# Reading a minibinder interface on a Mycobacteroides guanylyltransferase

The surface covered here centres on a loop carrying a proline and a phenylalanine, with charged side chains around it. It belongs to a probable molybdenum cofactor guanylyltransferase from Mycobacteroides, and the binder is a helical protein of 68 residues. All structures are computed, and every effect on binding comes from calculation rather than experiment.

Target sequence: MDQLAAVVLTGGESRRMGRDKAAIRWGGQTLTQRIVQTVGSRCSPVIVVRAPFQDIADVDAVIIADREPGQGPLVALGQGLRAVAEVGAGRAFVCAVDMPLIHAALIEELATGTGRIVLATADGRDHYLAAVYDVGLCDTIDELTAAGERRLGSLVEHVGAQRISISDPNWVVNVNTEAELNALPPLP

Starting binder: MTKEELARELKEYLREKGVEEVPRMYAEWRYPDAPDLSIEEIVEREPDDALDEFRRKVMEQAEELARR

Predicted structure:
Amino acid sequence: MDQLAAVVLTGGESRRMGRDKAAIRWGGQTLTQRIVQTVGSRCSPVIVVRAPFQDIADVDAVIIADREPGQGPLVALGQGLRAVAEVGAGRAFVCAVDMPLIHAALIEELATGTGRIVLATADGRDHYLAAVYDVGLCDTIDELTAAGERRLGSLVEHVGAQRISISDPNWVVNVNTEAELNALPPLP
Amino acid sequence: MTKEELARELKEYLREKGVEEVPRMYAEWRYPDAPDLSIEEIVEREPDDALDEFRRKVMEQAEELARR
Repeated sequence: MDQLAAVVLTGGESRRMGRDKAAIRWGGQTLTQRIVQTVGSRCSPVIVVRAPFQDIADVDAVIIADREPGQGPLVALGQGLRAVAEVGAGRAFVCAVDMPLIHAALIEELATGTGRIVLATADGRDHYLAAVYDVGLCDTIDELTAAGERRLGSLVEHVGAQRISISDPNWVVNVNTEAELNALPPLP
Repeated sequence: MTKEELARELKEYLREKGVEEVPRMYAEWRYPDAPDLSIEEIVEREPDDALDEFRRKVMEQAEELARR
């Protein structure tokens, strides 16, 4: 089975739950702890890119600080991919913390792809933060952000992507509030 | 340490490190509806039992930026 790294982006624009979405608890774990545990079952190493001031504790991951906060997920992704490149991995599964139903089977489905970007599609939507990225794209990201681009979609438009229709759309359901989270069945 | 003393300490520390943007970054992160708060105003809003943690977060962010 091919070695695949992971990048978990814990910074986000949504602040609906108050202070820090990454620290919201579900089933006795923070969302970050849960996501790192799940992706770590299939990926090694796991890199967490945290926003400034976030405390990320008790995770089996290498934690790096976003050095350009407030510049959006494309800039954060570039930093995560560079950290993966520094440890010698060639590809990384990339996700955010707001998909609590993410599953190792999703990662397996995406790992079968060979494109420089392999992204999940579900219900007619592309999921740029449920995707496998070639780590060499950090240079391309630097070029795009120097030119003023900030959207993950801009990277996909520039490079192209292999799209995989995933087996279970529930894996990529976003949860933005504690009420939405508590409405989900607990996972083992 | 009083809130006034903490604000003064952090203000001097940030000025010395050349990273006076840190309070704005914290306000944007913690108080997104009021991102222009001064460090004095932030300290007044922070709960008393969170002041040590607040101090730590600000100083750590300052050190991270100063290493750039």

At the start, binder V22, M25, Y26 and W29 in helix 2, with K57 and Q61 in helix 4, gather around target F53. Binder R56 and K57 form salt bridges with target D55, and binder E64 forms one with target R50. Every replacement is made in the binder, and each variant is compared with the baseline, the best design up to that point.

## The end of helix 4

With R68→Q, is binding to the target tightened or loosened?

Prediction: Loosened, by the look of it. Binder R68 lies against target R67 and hydrogen-bonds to its backbone, despite their like charges. Glutamine removes the repulsion, yet the variant has no reliable pose. The arginine's reach may be worth more than its charge costs.

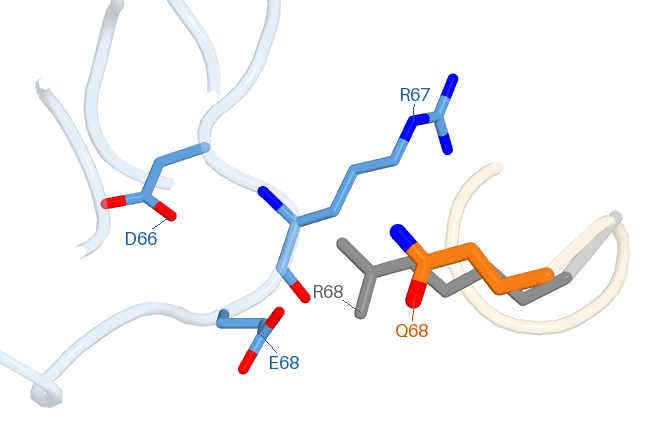
R68→Q on the baseline pose near target D66, R67 and E68, with the old side chain gray, the new one orange and target residues blue. Dashes in these pictures mark polar contacts in a single prediction; the text goes by what most predictions agree on, which may be fewer bonds.

Is L65→F best categorised as affinity-enhancing, affinity-reducing or affinity-neutral?

Prediction: Strongly affinity-enhancing. Binder L65 has no steady contact, whereas F65 rests on target A65, D66 and R67 and makes a backbone hydrogen bond to that arginine. The broad ring probably supplies a packing surface that leucine cannot.

The pose also shifts. Binder E21 pairs with target R67, M25 reaches target P69, and Q61 hydrogen-bonds to target R50, while binder R56 loses its salt bridge to target D55. This variant becomes the baseline.

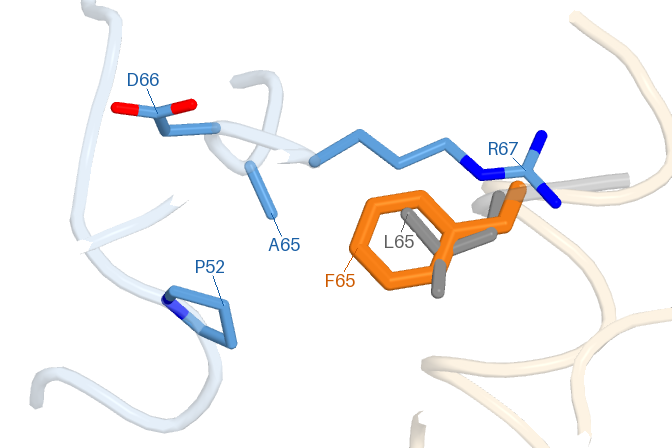
L65→F beside target P52, A65, D66 and R67, with the old binder laid onto the new pose.

Would Q61→E + E64→N + R68→W hurt how this binder sticks to the target?

Prediction: Yes, it is expected to hurt badly. Binder E61 turns the hydrogen bond with target R50 into a salt bridge, but N64 gives up the glutamate's hold on target I64 and A65. W68 trades hydrogen bonds to target A65 and Q79 for packing on target I64 and R67, and the bridge from binder E21 disappears. No single replacement can be blamed.

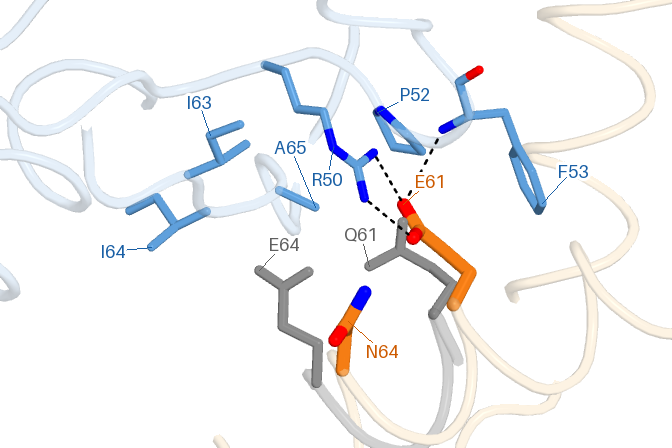
Q61→E and E64→N with target R50, P52, F53, I63, I64 and A65.

## Helix 2 and its partners in helix 4

Does Y26→K tighten or loosen binding?

Prediction: Much loosened. Binder Y26 packs on target F53, and with lysine there the model finds no dependable placement. A flexible, charged chain is probably a poor substitute for a ring beside this hydrophobic residue.

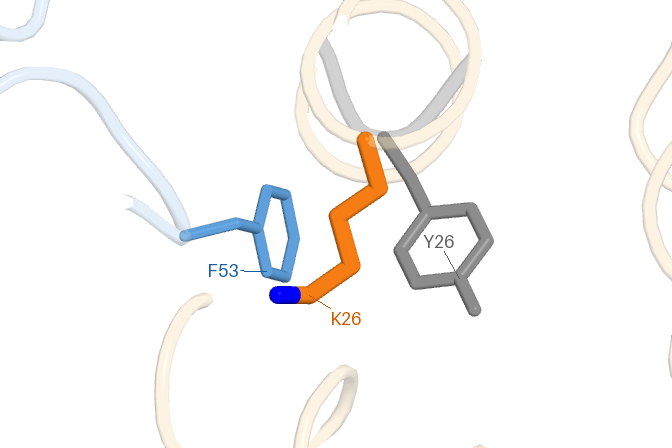
Y26→K on the baseline pose beside target F53.

How would you categorise the effect of V22→T + F65→Y on affinity?

Prediction: Strongly affinity-reducing. Binder V22 touches target F53, and F65 covers target A65 through R67. Each replacement introduces a hydroxyl at a packing contact, and the pose becomes uncertain. Burying a polar group without a partner could be costly at either site.

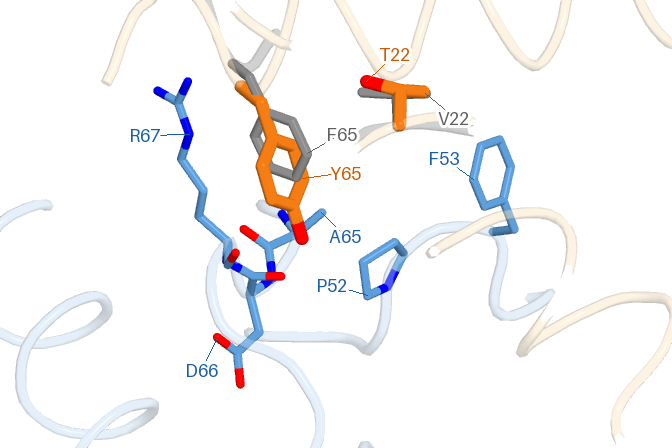
F65→Y and V22→T on the baseline pose, with target P52, F53, A65, D66 and R67.

Would V22→T + E28→Y + E64→D weaken the binder's grip?

Prediction: Yes, severely, and no convincing pose remains. Binder E28 only grazes target P69, so it has little contact to lose. Threonine again makes a contact with target F53 more polar, while aspartate shortens the side chain that bonds to the backbone of target A65. Both variants containing T22 fare poorly, but neither tests it alone.

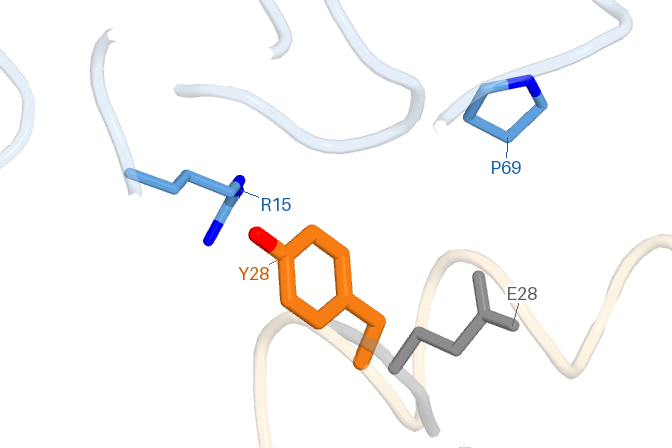
E28→Y on the baseline pose near target R15 and P69.

With Y26→F + W29→E + E64→Y, is binding tightened or loosened?

Prediction: Greatly loosened, with no trustworthy pose. Binder W29 packs on target R15 and F53 and hydrogen-bonds to the latter's backbone. Glutamate has neither its large ring nor its hydrogen-bond donor. Y64 meanwhile adds bulk by target I64 and A65, so the milder loss of the Y26 hydroxyl cannot be judged separately.

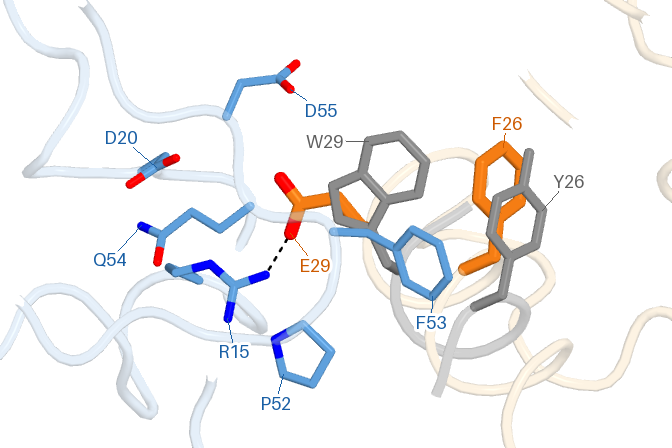
W29→E and Y26→F with target R15, D20, P52, F53, Q54 and D55.

## Helix 4 along the target's loop and strand

Categorise Q61→E: affinity-enhancing, affinity-reducing or affinity-neutral?

Prediction: Affinity-reducing. Locally the change looks attractive: binder E61 keeps the packing on target P52 and F53, forms a salt bridge with target R50 and gains a hydrogen bond to the F53 backbone. However, binder E21 loses target R67, and E64 loses its packing on target I64 and its bond to target A65. In this setting, those losses seem to outweigh the new ion pair.

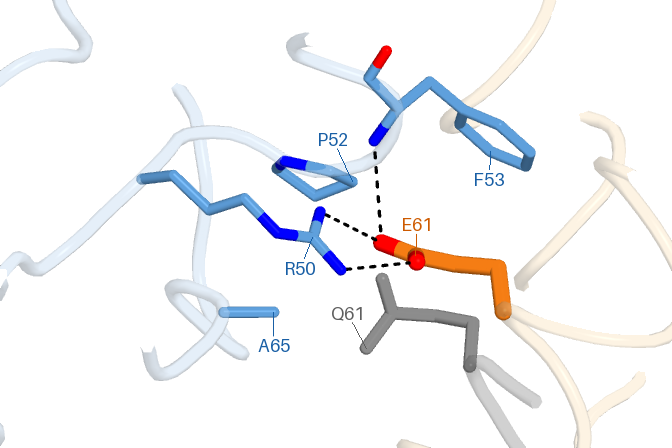
Q61→E among target R50, P52, F53 and A65.

Would W29→A + A50→I + F65→A hurt binding?

Prediction: Yes, heavily. Binder A50 has no steady target contact, but W29 and F65 supply broad surfaces against target F53 and R67 respectively. With both rings cut back to methyl groups, no reliable pose emerges. Lost packing is the likeliest cause, although an effect of I50 on the fold cannot be excluded.

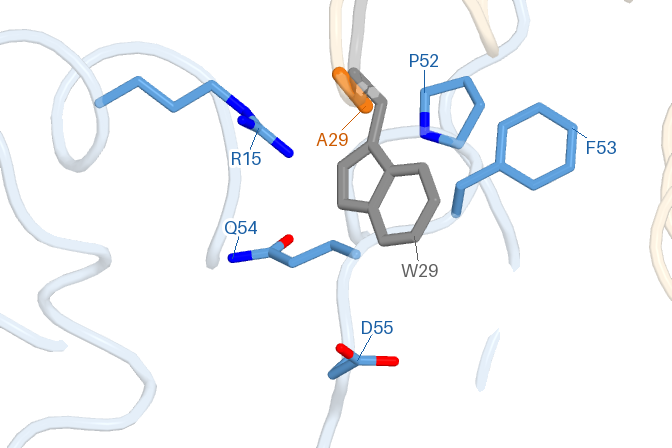
W29→A on the baseline pose, with target R15, P52, F53, Q54 and D55.

Does E64→R make binding tighter or looser?

Prediction: Far looser. Binder E64 packs on target I64 and A65 and hydrogen-bonds to the A65 backbone, whereas the arginine variant cannot be placed with confidence. A longer, positive side chain may fit poorly against this strand, particularly with target R50 nearby.

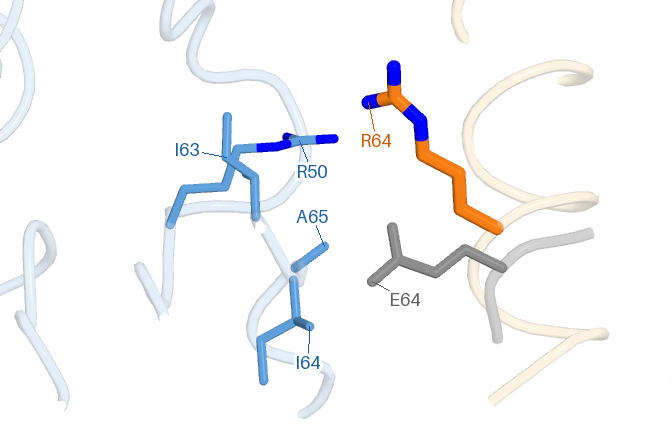
E64→R near target R50, I63, I64 and A65.

In which affinity category does K57→R + F65→L + R68→L belong?

Prediction: Strongly affinity-reducing. Binder R57 retains the packing on target F53 and adds a bond to its backbone and a salt bridge to target D55. But L65 keeps only target R67 from the patch that phenylalanine covers, and L68, also resting on R67, loses the bonds to target A65 and Q79. Binder E64 swaps its strand packing for a bridge to target R50. The new polar contacts apparently cannot make up for the weaker hold on the strand.

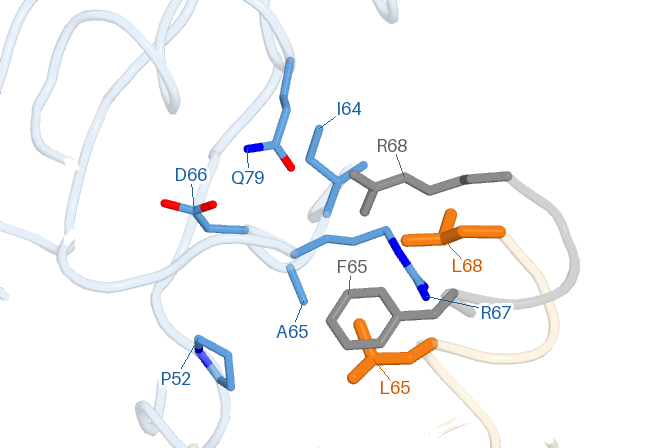
F65→L and R68→L with target P52, I64, A65, D66, R67 and Q79.

Would E64→N + R68→W hurt how the binder sticks?

Prediction: No, it should help. Binder N64 still packs on target I64 and now hydrogen-bonds to the backbone of both I63 and A65. An amide can donate and accept hydrogen bonds, which suits an exposed strand edge. W68 exchanges the arginine's polar bonds for a largely hydrophobic patch formed by target V62, I64, A83, E86 and V87.

Binder F65 gains target P52 while losing target D66 and its backbone bond to R67. The two replacements share the credit and enter the baseline together. The same pair fares badly alongside Q61→E in the earlier variant, where W68 misses most of this patch.

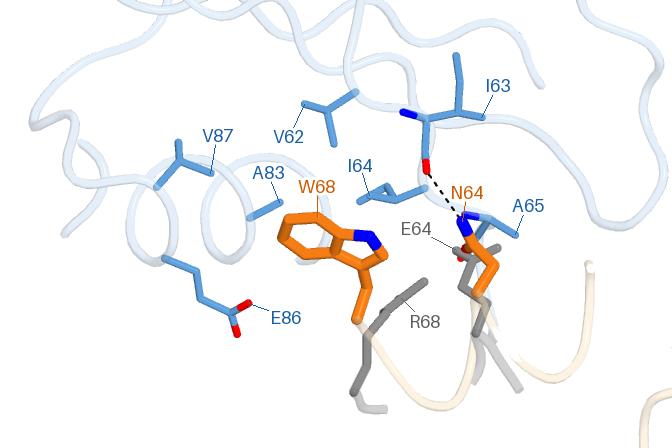
R68→W and E64→N with target V62, I63, I64, A65, A83, E86 and V87.

## Both faces of the binding groove

With E28→K + M59→F + Q61→E, is binding tightened or loosened?

Prediction: Tightened, by the look of it. Binder E61 converts the hydrogen bond with target R50 into a salt bridge while keeping its contacts with target P52 and F53. Binder W29 regains a bond to the F53 backbone. Positions 28 and 59 have no steady target contact before or after. All three replacements join the baseline.

Only K28 and F59 distinguish this design from the poorly performing Q61→E + E64→N + R68→W variant. They may act through the binder's fold or charge, but the contacts do not explain it.

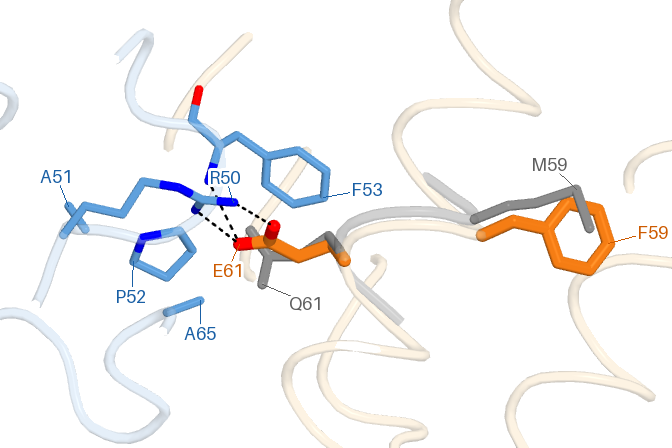
Q61→E and M59→F with target R50, A51, P52, F53 and A65.

Categorise N64→Y by its effect on affinity.

Prediction: Strongly affinity-reducing. Tyrosine keeps a bond to the backbone of target A65 and packs there, but loses the asparagine's contacts with target I63 and I64. Binder W68 also loses target V62 and I64, and W29 loses its backbone bond to target F53. The bulky ring plausibly disturbs how the whole end of the helix sits.

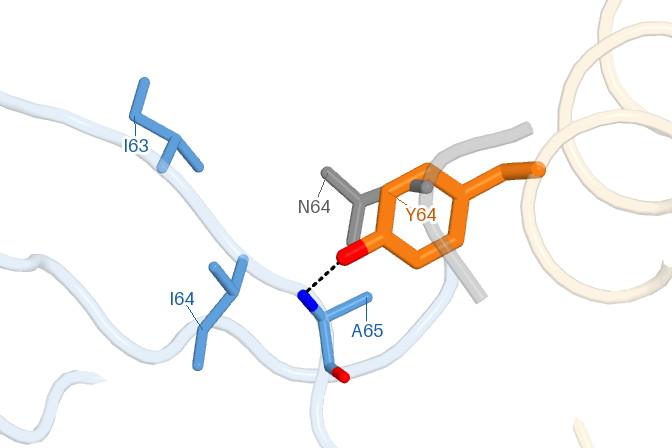
N64→Y beside target I63, I64 and A65.

Would E21→W + M25→L hurt binding?

Prediction: Yes, it is expected to hurt. Binder W21 only brushes target R67, where glutamate makes a salt bridge. L25 keeps the methionine's contacts with target P52 and P69, though binder E61 loses target P52 and W29 loses its backbone bond. The missing charge pair is a reasonable suspect, but leucine's different shape may contribute.

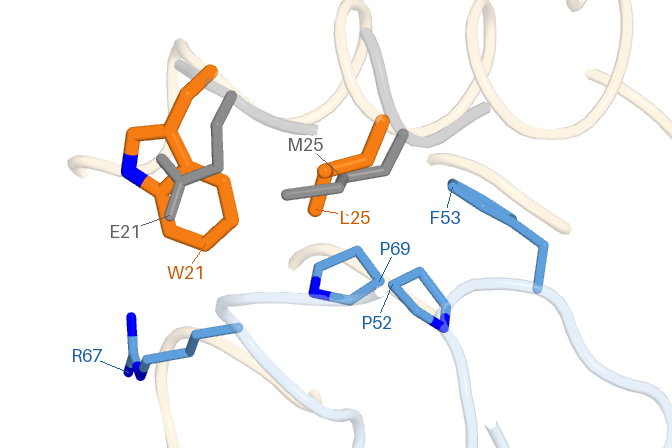
M25→L and E21→W with target P52, F53, R67 and P69.

Is binding tightened or loosened by N64→R + F65→H?

Prediction: Sharply loosened, leaving no credible pose. Arginine displaces the compact amide that bonds to target I63 and A65. Histidine offers a smaller, more polar ring where phenylalanine packs on target P52, A65 and R67. Since arginine at 64 is also unfavourable alone on an earlier baseline, the cost of histidine remains unclear.

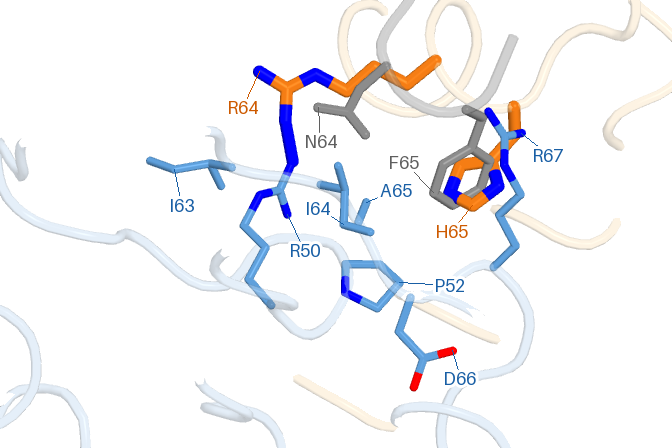
F65→H and N64→R with target R50, P52, I63, I64, A65, D66 and R67.

Is M25→R + E61→D + N64→F affinity-enhancing, affinity-reducing or affinity-neutral?

Prediction: Strongly affinity-reducing, and the pose is again uncertain. R25 puts charge where methionine packs on target P52 and P69. D61 shortens the acid that reaches target R50, and F64 has no side-chain group to bond with the strand backbone. Any of these could contribute.

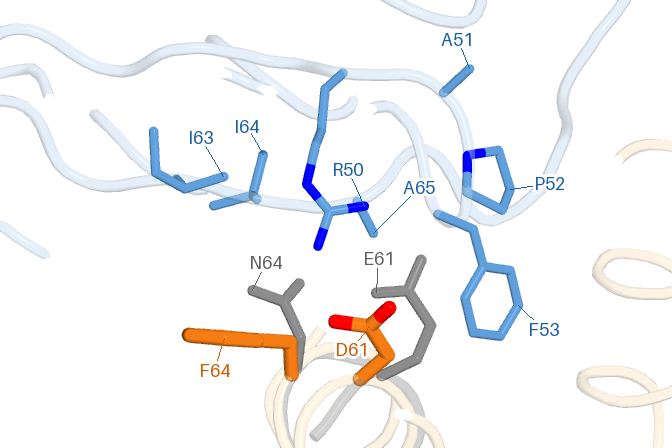
E61→D and N64→F on the baseline pose, with target R50, A51, P52, F53, I63, I64 and A65.

## The whole interface

The best design carries E28→K + M59→F + Q61→E + E64→N + L65→F + R68→W. It is predicted to bind far better than the starting binder, and its modelled interface is confident.

Final binder: MTKEELARELKEYLREKGVEEVPRMYAKWRYPDAPDLSIEEIVEREPDDALDEFRRKVFEEAENFARW

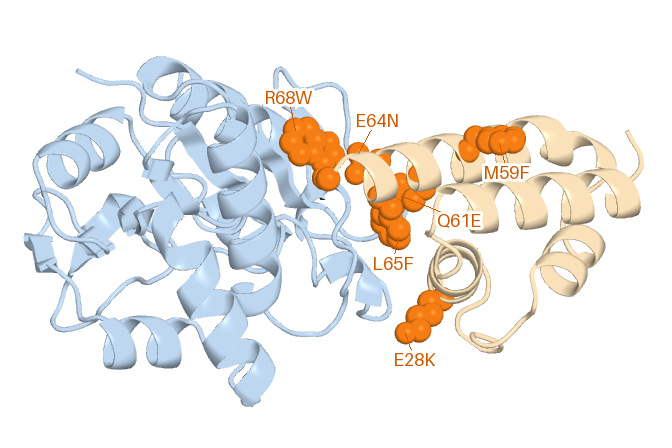
The final complex, with the target pale blue, the binder pale orange and side chains that differ from the start as orange spheres.

The predictions favor a hydrophobic cradle around target F53 and P52, built from binder V22, M25, Y26 and W29 with help from K57 and E61. Along the neighbouring strand, they favor phenylalanine at binder position 65 against target P52, A65 and R67. They also favor a pair of residues: a compact amide at 64 bonding to the backbone of target I63 and A65, and tryptophan at 68 reaching target V62, I64, A83 and E86.

Around this core, the preferred design pairs binder E21 with target R67, K57 with target D55, and E61 with target R50. Glutamate at 61 depends on its setting, appearing in an improved variant only alongside K28 and F59. The computed results argue against lysine at 26, arginine or tyrosine at 64 and, less directly, smaller or more polar residues at the main packing positions. They also warn against gaining a salt bridge at the expense of the binder's hold on the strand.